# Substitutions in a minibinder against an alphaproteobacterial thioredoxin

The starting design was a helical minibinder of 65 residues that sat with its second and third helices against a thioredoxin protein from Alphaproteobacteria. All structures and binding changes described here were computed, and none was measured.

Target sequence: MLKKLDQIEEARKLGDPVALERELAANPDNHEARLKLAKILNVEGRRDEAAEHLLQIMRKDRAFDDDGARRQLLQFFEVWGFKDPATVAARRKLSAMLFS

Starting binder sequence: SRPETEEFIARKYEEVKAKGFTQEAKEELQEDLLEYILLQPGFTDEEVDMQRNFAHFIQALVDAQ

Folding the sequences together gives this model.
């Protein structure tokens, strides 16, 4: 409950998702914008898309924002639950990324 | 690398060896490695590479069966 409320409040401070999408279209490697967009997408219920953005950051720069993509993905999993289809899919993709 | 990570890998090697080098045992191992990495904040690229190399080593043993 508290972690879900924290995510909602934090997403509202992140700005306009349309502007973030434009920034990413102009520069796909803008990890700060991508992290912000992932947080907004999660609040909108678009869990698979949110996770994919975090995985993209991890593919390109695992250390970005002090392991920020990993930390954020773990926070999503805490709210979604271990058995949620988005959690299962993201864990499978992450395992393939790390161990292939 | 952390001594705890080396001890973890040594334990996992013995577990897989005891089960046999099968694709199923390799997949189970890979789930354990993922969980270990996810729970270790500040895990270095060196430690991730060490676990990836370990997973690849086990896959090679599976492929050699």

Helix 2 of the binder laid a row of hydrophobic side chains on the target. L33 rested on target F99, L34 on R91, L94 and S95, I37 on L98 and F99, and L38 on L74 and L94, with a backbone hydrogen bond from L38 to target R70. Alongside this row, binder Q30 hydrogen bonded to target S95 and leaned on F99, while E31 and E35 formed salt bridges with target R91.

On helix 3, binder D45 paired with target R62, and V48 lay against the same arginine. Binder R52 came close to it too, despite their shared charge, while touching target F99 and hydrogen bonding to the backbone of L98. Binder H56 hydrogen bonded to the backbone of the target's last residues, F99 and S100.

## E to N at position 35

The E to N form of the binder was predicted to grip the target more tightly. On helix 2, the glutamate's salt bridge with target R91 gave way to a hydrogen bond from the shorter, neutral asparagine. Binder E31 already paired with that arginine, so another negative charge may have been unnecessary. This variant became the parent, the best design so far and the base for further substitutions.

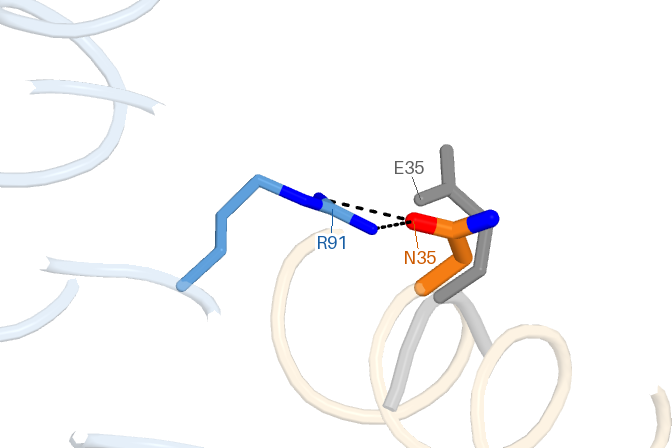
E to N at binder position 35 beside target R91, with the old side chain in gray, the new one in orange and the target in blue. Each close-up shows one of several predicted models, with close polar atoms joined by dashes; some don't hold up in repeat predictions, and the text doesn't count them.

## D to E at position 45

The D to E variant was expected to associate about as readily as the parent. Glutamate added a methylene group to this helix 3 side chain but kept its charge and its salt bridge with target R62. The long, flexible arginine could presumably accommodate either reach. The parent kept D45.

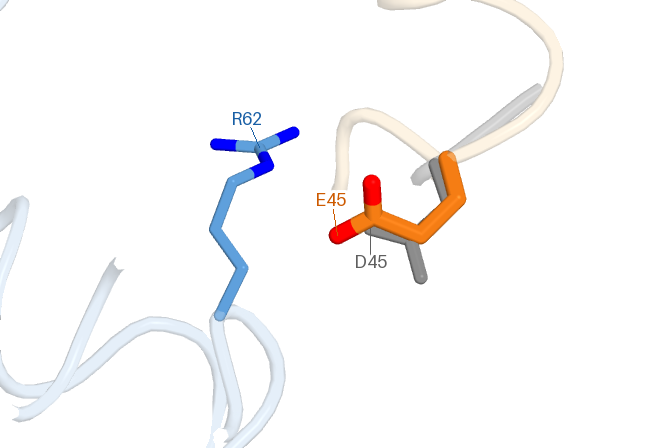
D to E at binder position 45, with target R62.

## Q to T at position 30

Predicted binding worsened with Q to T at position 30. From helix 2, glutamine had reached far enough to hydrogen bond with target S95 and lie against F99, whereas threonine only grazed them. Although also polar, threonine was probably too short to span the gap, and Q30 stayed.

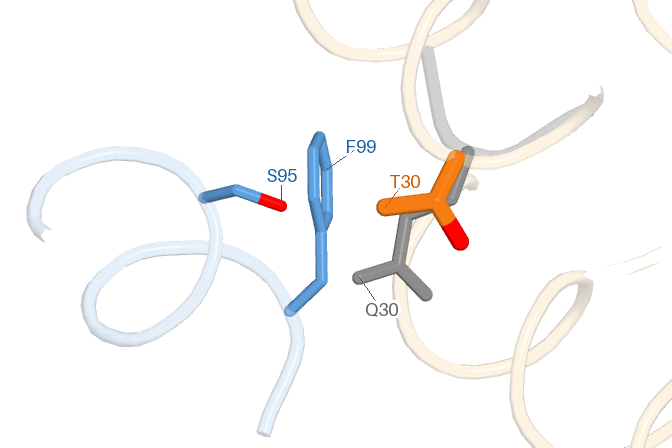
Q to T at binder position 30, with target S95 and F99.

## Q to E at position 23

With Q to E at position 23, the modelled binder appeared to bind less tightly. Neither residue made a lasting target contact from this site on helix 2. Farther along the helix, however, binder Q30 lost its hold on target S95 and F99, and L34 lost contact with S95. The added charge may have shifted the helix indirectly, though the contacts did not show how. The substitution was dropped.

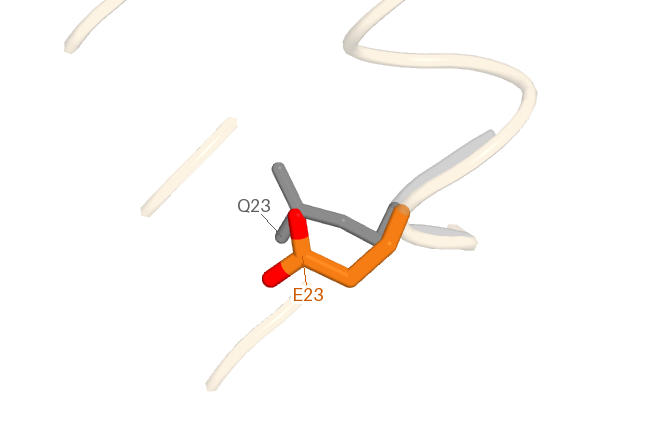
Q to E at binder position 23, with no target residue near enough to draw.

## I to V at position 37

The I to V form was computed to grip the target less tightly. Isoleucine on helix 2 had touched both L98 and F99 of the target, while valine, a carbon smaller, reached only F99. Binder L34 and Q51 gained contacts with F99, but in this parent those apparently did not make up for the loss. I37 was retained.

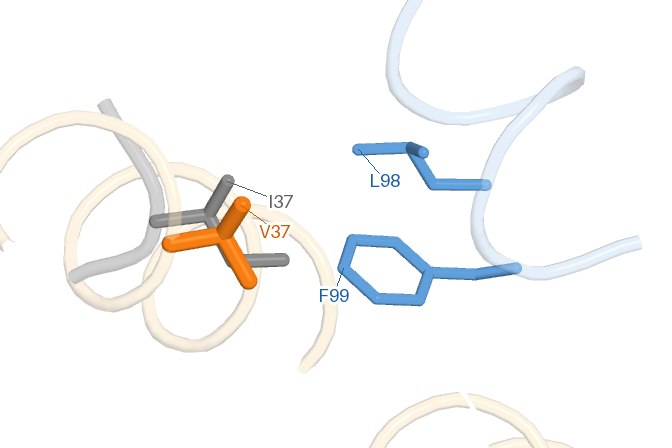
I to V at binder position 37, with target L98 and F99.

## Q to L at position 30

The Q to L variant was predicted to associate far less readily than the parent. Leucine's side chain could not supply the hydrogen bond that glutamine had made to target S95. However, the variant could not be placed reliably on the target, so there were no new contacts to compare and the cause remained uncertain. The parent was unchanged.

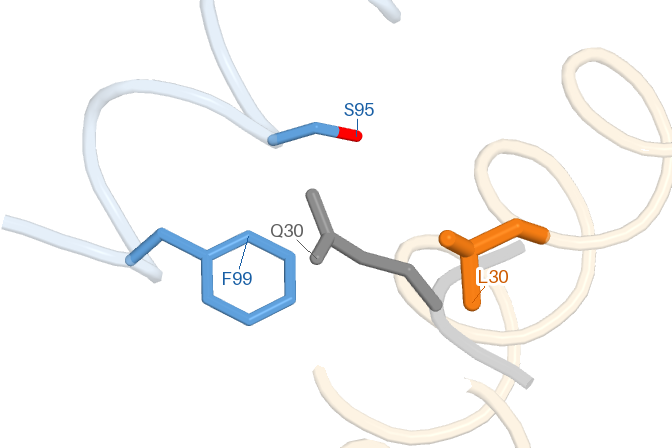
Q to L at binder position 30, with target S95 and F99.

## V to W at position 48

Computed binding held roughly level with V to W at position 48. In the parent, this helix 3 valine lay against target R62 and L98. Tryptophan kept those neighbours and also reached target M58, while binder L34 lost contact with target S95. There was evidently room for a large ring but no net benefit from it, and V48 stayed.

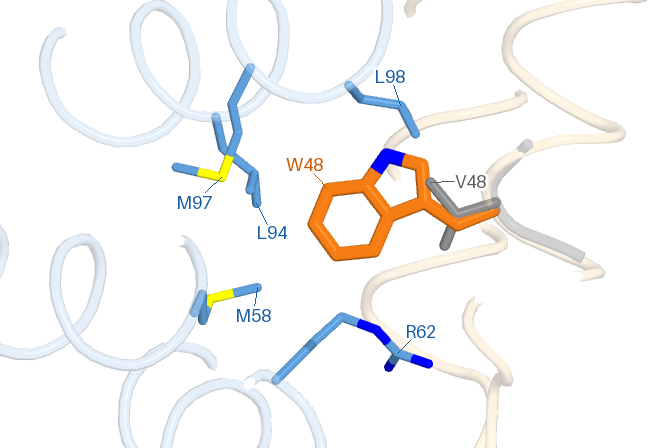
V to W at binder position 48, with target M58, R62, L94, M97 and L98.

## F to V at position 43

With F to V at position 43, the binder was predicted to bind far more tightly. This residue lay in the loop between helices 2 and 3, where phenylalanine had only brushed target R62 and D67, and valine only brushed R62. Such faint contacts did not explain so large a gain. One possibility is that a smaller side chain let the loop settle more comfortably beside the target. V43 joined N35 in the new parent.

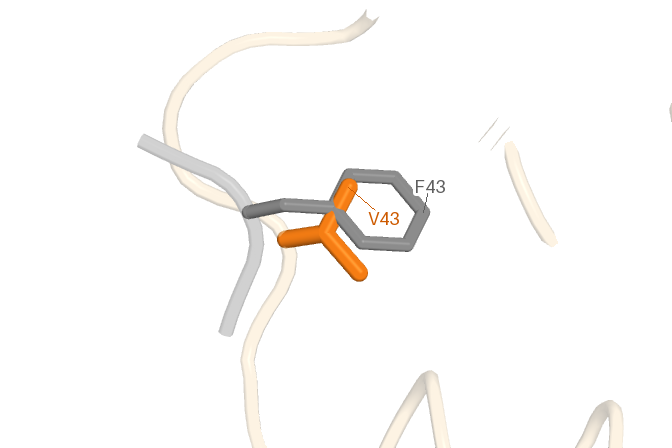
F to V at binder position 43, with no target residue near enough to draw.

## Q to W at position 40

The Q to W form was expected to grip the target about as tightly as the parent. Glutamine at this loop position made only glancing contact with target R70, and so did tryptophan. The large aromatic surface found nothing more to rest on, and it was not carried forward.

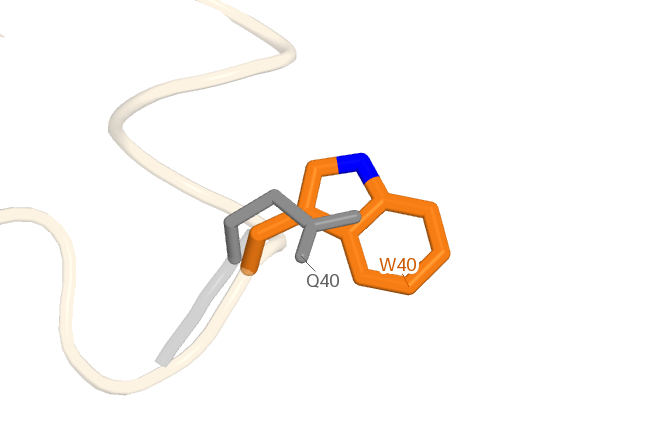
Q to W at binder position 40, with no target residue within drawing range.

## Q to T at position 40

The Q to T variant was computed to associate more readily than the parent. Like glutamine, threonine scarcely met target R70, so direct contact did not account for the difference. Its short, beta-branched side chain may have favored a useful loop shape in a way that glutamine and tryptophan did not. The parent now carried N35, T40 and V43.

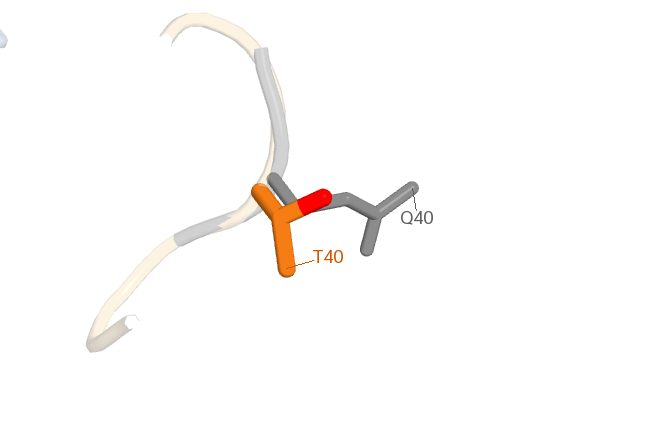
Q to T at binder position 40, with no target residue close enough to show.

## I to V at position 37, with T40 and V43 present

Predicted binding held about steady with I to V in this parent. Valine kept target L98 and lost F99, the reverse of its earlier behaviour. Binder Q51 picked up F99, V48 moved from target R62 to L98, and V43 gained a backbone hydrogen bond to R62. A substitution that had been costly was now tolerated, perhaps because the altered loop let its neighbours compensate. With no clear gain, the parent kept I37.

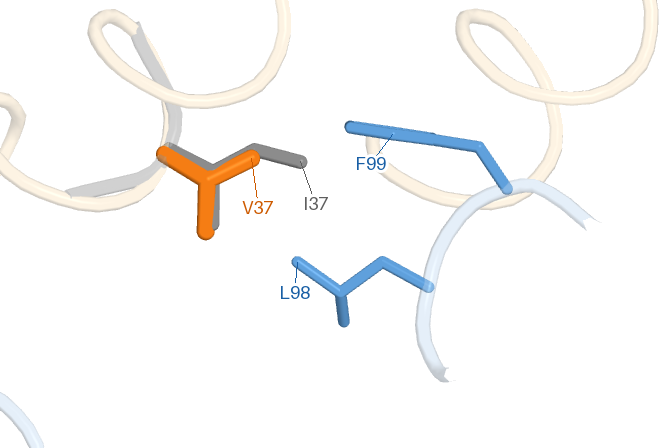
I to V at binder position 37, next to target L98 and F99.

## L to Q at position 34

With L to Q at position 34, the modelled binder appeared to bind far less tightly. Leucine had sat in the middle of helix 2's contact face, against target R91, L94 and S95. Glutamine still touched L94 and S95 and hydrogen bonded to the backbone of R91. Meanwhile, binder L38 traded target L94 for F77, and V48 lost R62. The new hydrogen bond probably could not repay the cost of taking a polar amide out of water and into a hydrophobic site. L34 stayed.

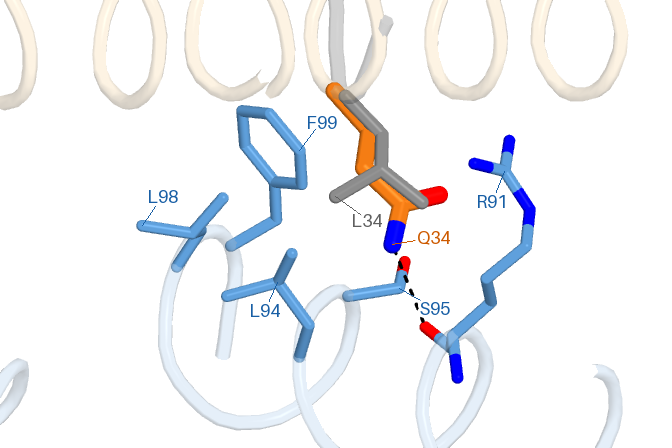
L to Q at binder position 34, with target R91, L94, S95, L98 and F99.

## L to H at position 33 and D to N at position 45

The form combining L to H with D to N was predicted to grip the target far less tightly. Histidine on helix 2 still lay against target F99, though with a more polar surface than leucine. Asparagine on helix 3 replaced the salt bridge to target R62 with hydrogen bonds to the backbone of R59 and R62.

The rest of the interface shifted as well. Binder I37 and V43 gained backbone hydrogen bonds to target R62 and L38 reached F77, but binder Q30, I37 and L39 lost their respective links to S95, F99 and L74. Either substitution, or both, could have caused the decline, and neither was kept.

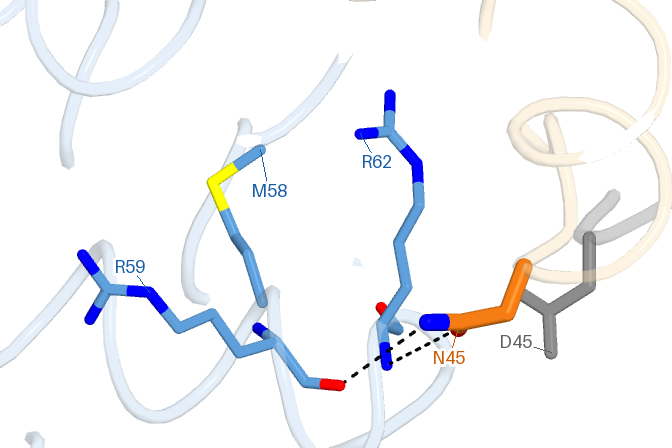
D to N at binder position 45, with target M58, R59 and R62.

## Q to L at position 30 and I to V at position 37

The variant combining Q to L with I to V was expected to associate more readily than the parent. L30 gave up the hydrogen bond to target S95 but stayed against F99, while V37 kept only L98. Binder V43 and T44 gained backbone hydrogen bonds to target R62, and V48 moved from R62 to L98.

V37 alone had made little difference in this parent, which suggests that L30 contributed in its company, perhaps by offering F99 a hydrophobic partner as position 37 withdrew. Yet L30 alone had fared far worse in an earlier parent. Whether V37, the altered loop or both made it acceptable was not resolved. The two substitutions were carried forward together.

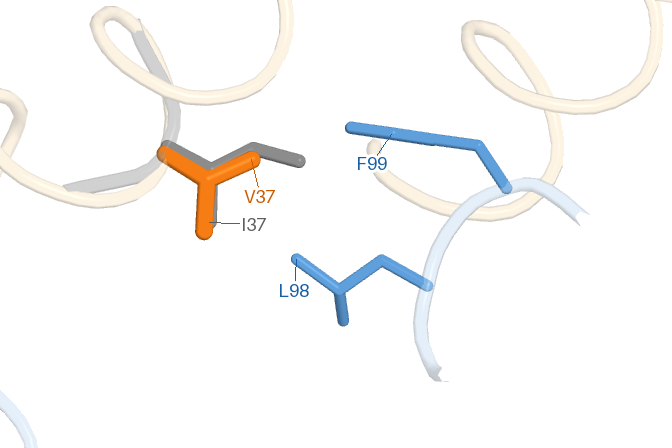
I to V at binder position 37 in the paired variant, with target L98 and F99.

## R to L at position 52

Computed binding worsened sharply with R to L at position 52. This helix 3 arginine had rested on target F99 and hydrogen bonded to the backbone of L98. Leucine was shorter and had no side-chain donor, so losing that bond is a plausible cause, although the variant gave no dependable binding geometry to check. R52 was retained.

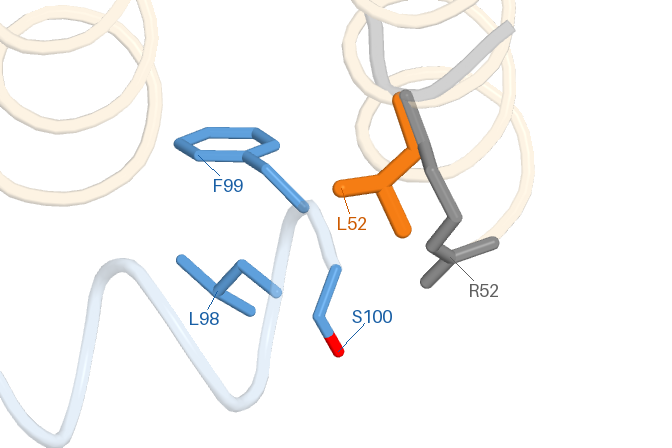
R to L at binder position 52, laid onto the earlier design's pose, with target L98, F99 and S100.

## L to M at position 33

With L to M at position 33, the modelled binder appeared to bind about as tightly. Methionine met target F99 from helix 2 as leucine had, suggesting that either nonpolar side chain suited the aromatic ring. The parent kept L33.

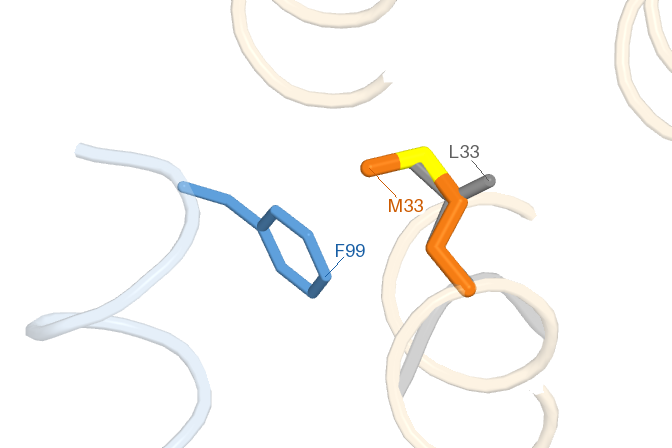
L to M at binder position 33, with target F99.

## L to K at position 38 and D to A at position 45

The form combining L to K with D to A was predicted to grip the target far less tightly. Binder L38 had nestled against target L74 and L94, with a backbone hydrogen bond to R70, and D45 had paired with R62. Lysine would bring positive charge to a hydrophobic patch flanked by arginines, and alanine could form no salt bridge. No reliable placement emerged, and the two effects could not be separated. Both substitutions were dropped.

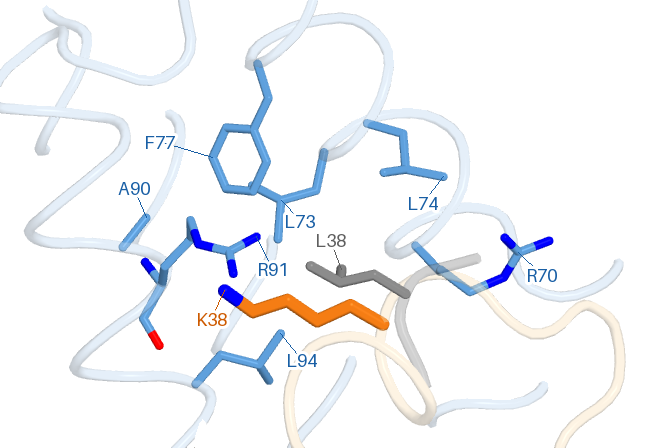
L to K at binder position 38, laid onto the earlier design's pose, with target residues including R70, L74, F77, R91 and L94.

## The final design

The best design overall carried Q to L at position 30, E to N at 35, I to V at 37, Q to T at 40 and F to V at 43. It was predicted to bind far better than the start, and its interface was modelled with confidence.

Final binder sequence: SRPETEEFIARKYEEVKAKGFTQEAKEELLEDLLNYVLLTPGVTDEEVDMQRNFAHFIQALVDAQ

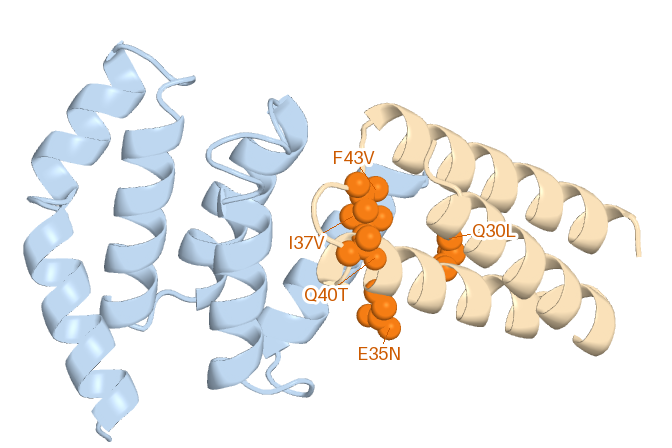
The whole final complex, with the target in pale blue, the binder in pale orange and the side chains that differ from the start as orange spheres.

## What this target wants from a binder

The predictions favored a nonpolar face on binder helix 2, with L30 and L33 on target F99, L34 on L94 and its neighbours, V37 on L98, and L38 and L39 on L74. Methionine served about equally well at position 33. Leucine at 30 was favored only alongside V37 and the altered loop, so these positions are best judged together.

Polar contacts surrounded that face. Binder E31 and a neutral N35 met target R91, an acid of either length at 45 met R62, and R52 and H56 bonded to the backbone of L98 and F99. In the binder's loop, the predictions preferred the small, beta-branched T40 and V43, and in the final design residues 42 to 44 made backbone hydrogen bonds to target D67 and R62.

Tryptophan at 40 or 48 brought no predicted benefit. The predictions disfavored glutamine at 34, leucine at 52, threonine at 30 and glutamate at 23, as well as removing the charge at 45 while placing a more polar residue at 33 or 38.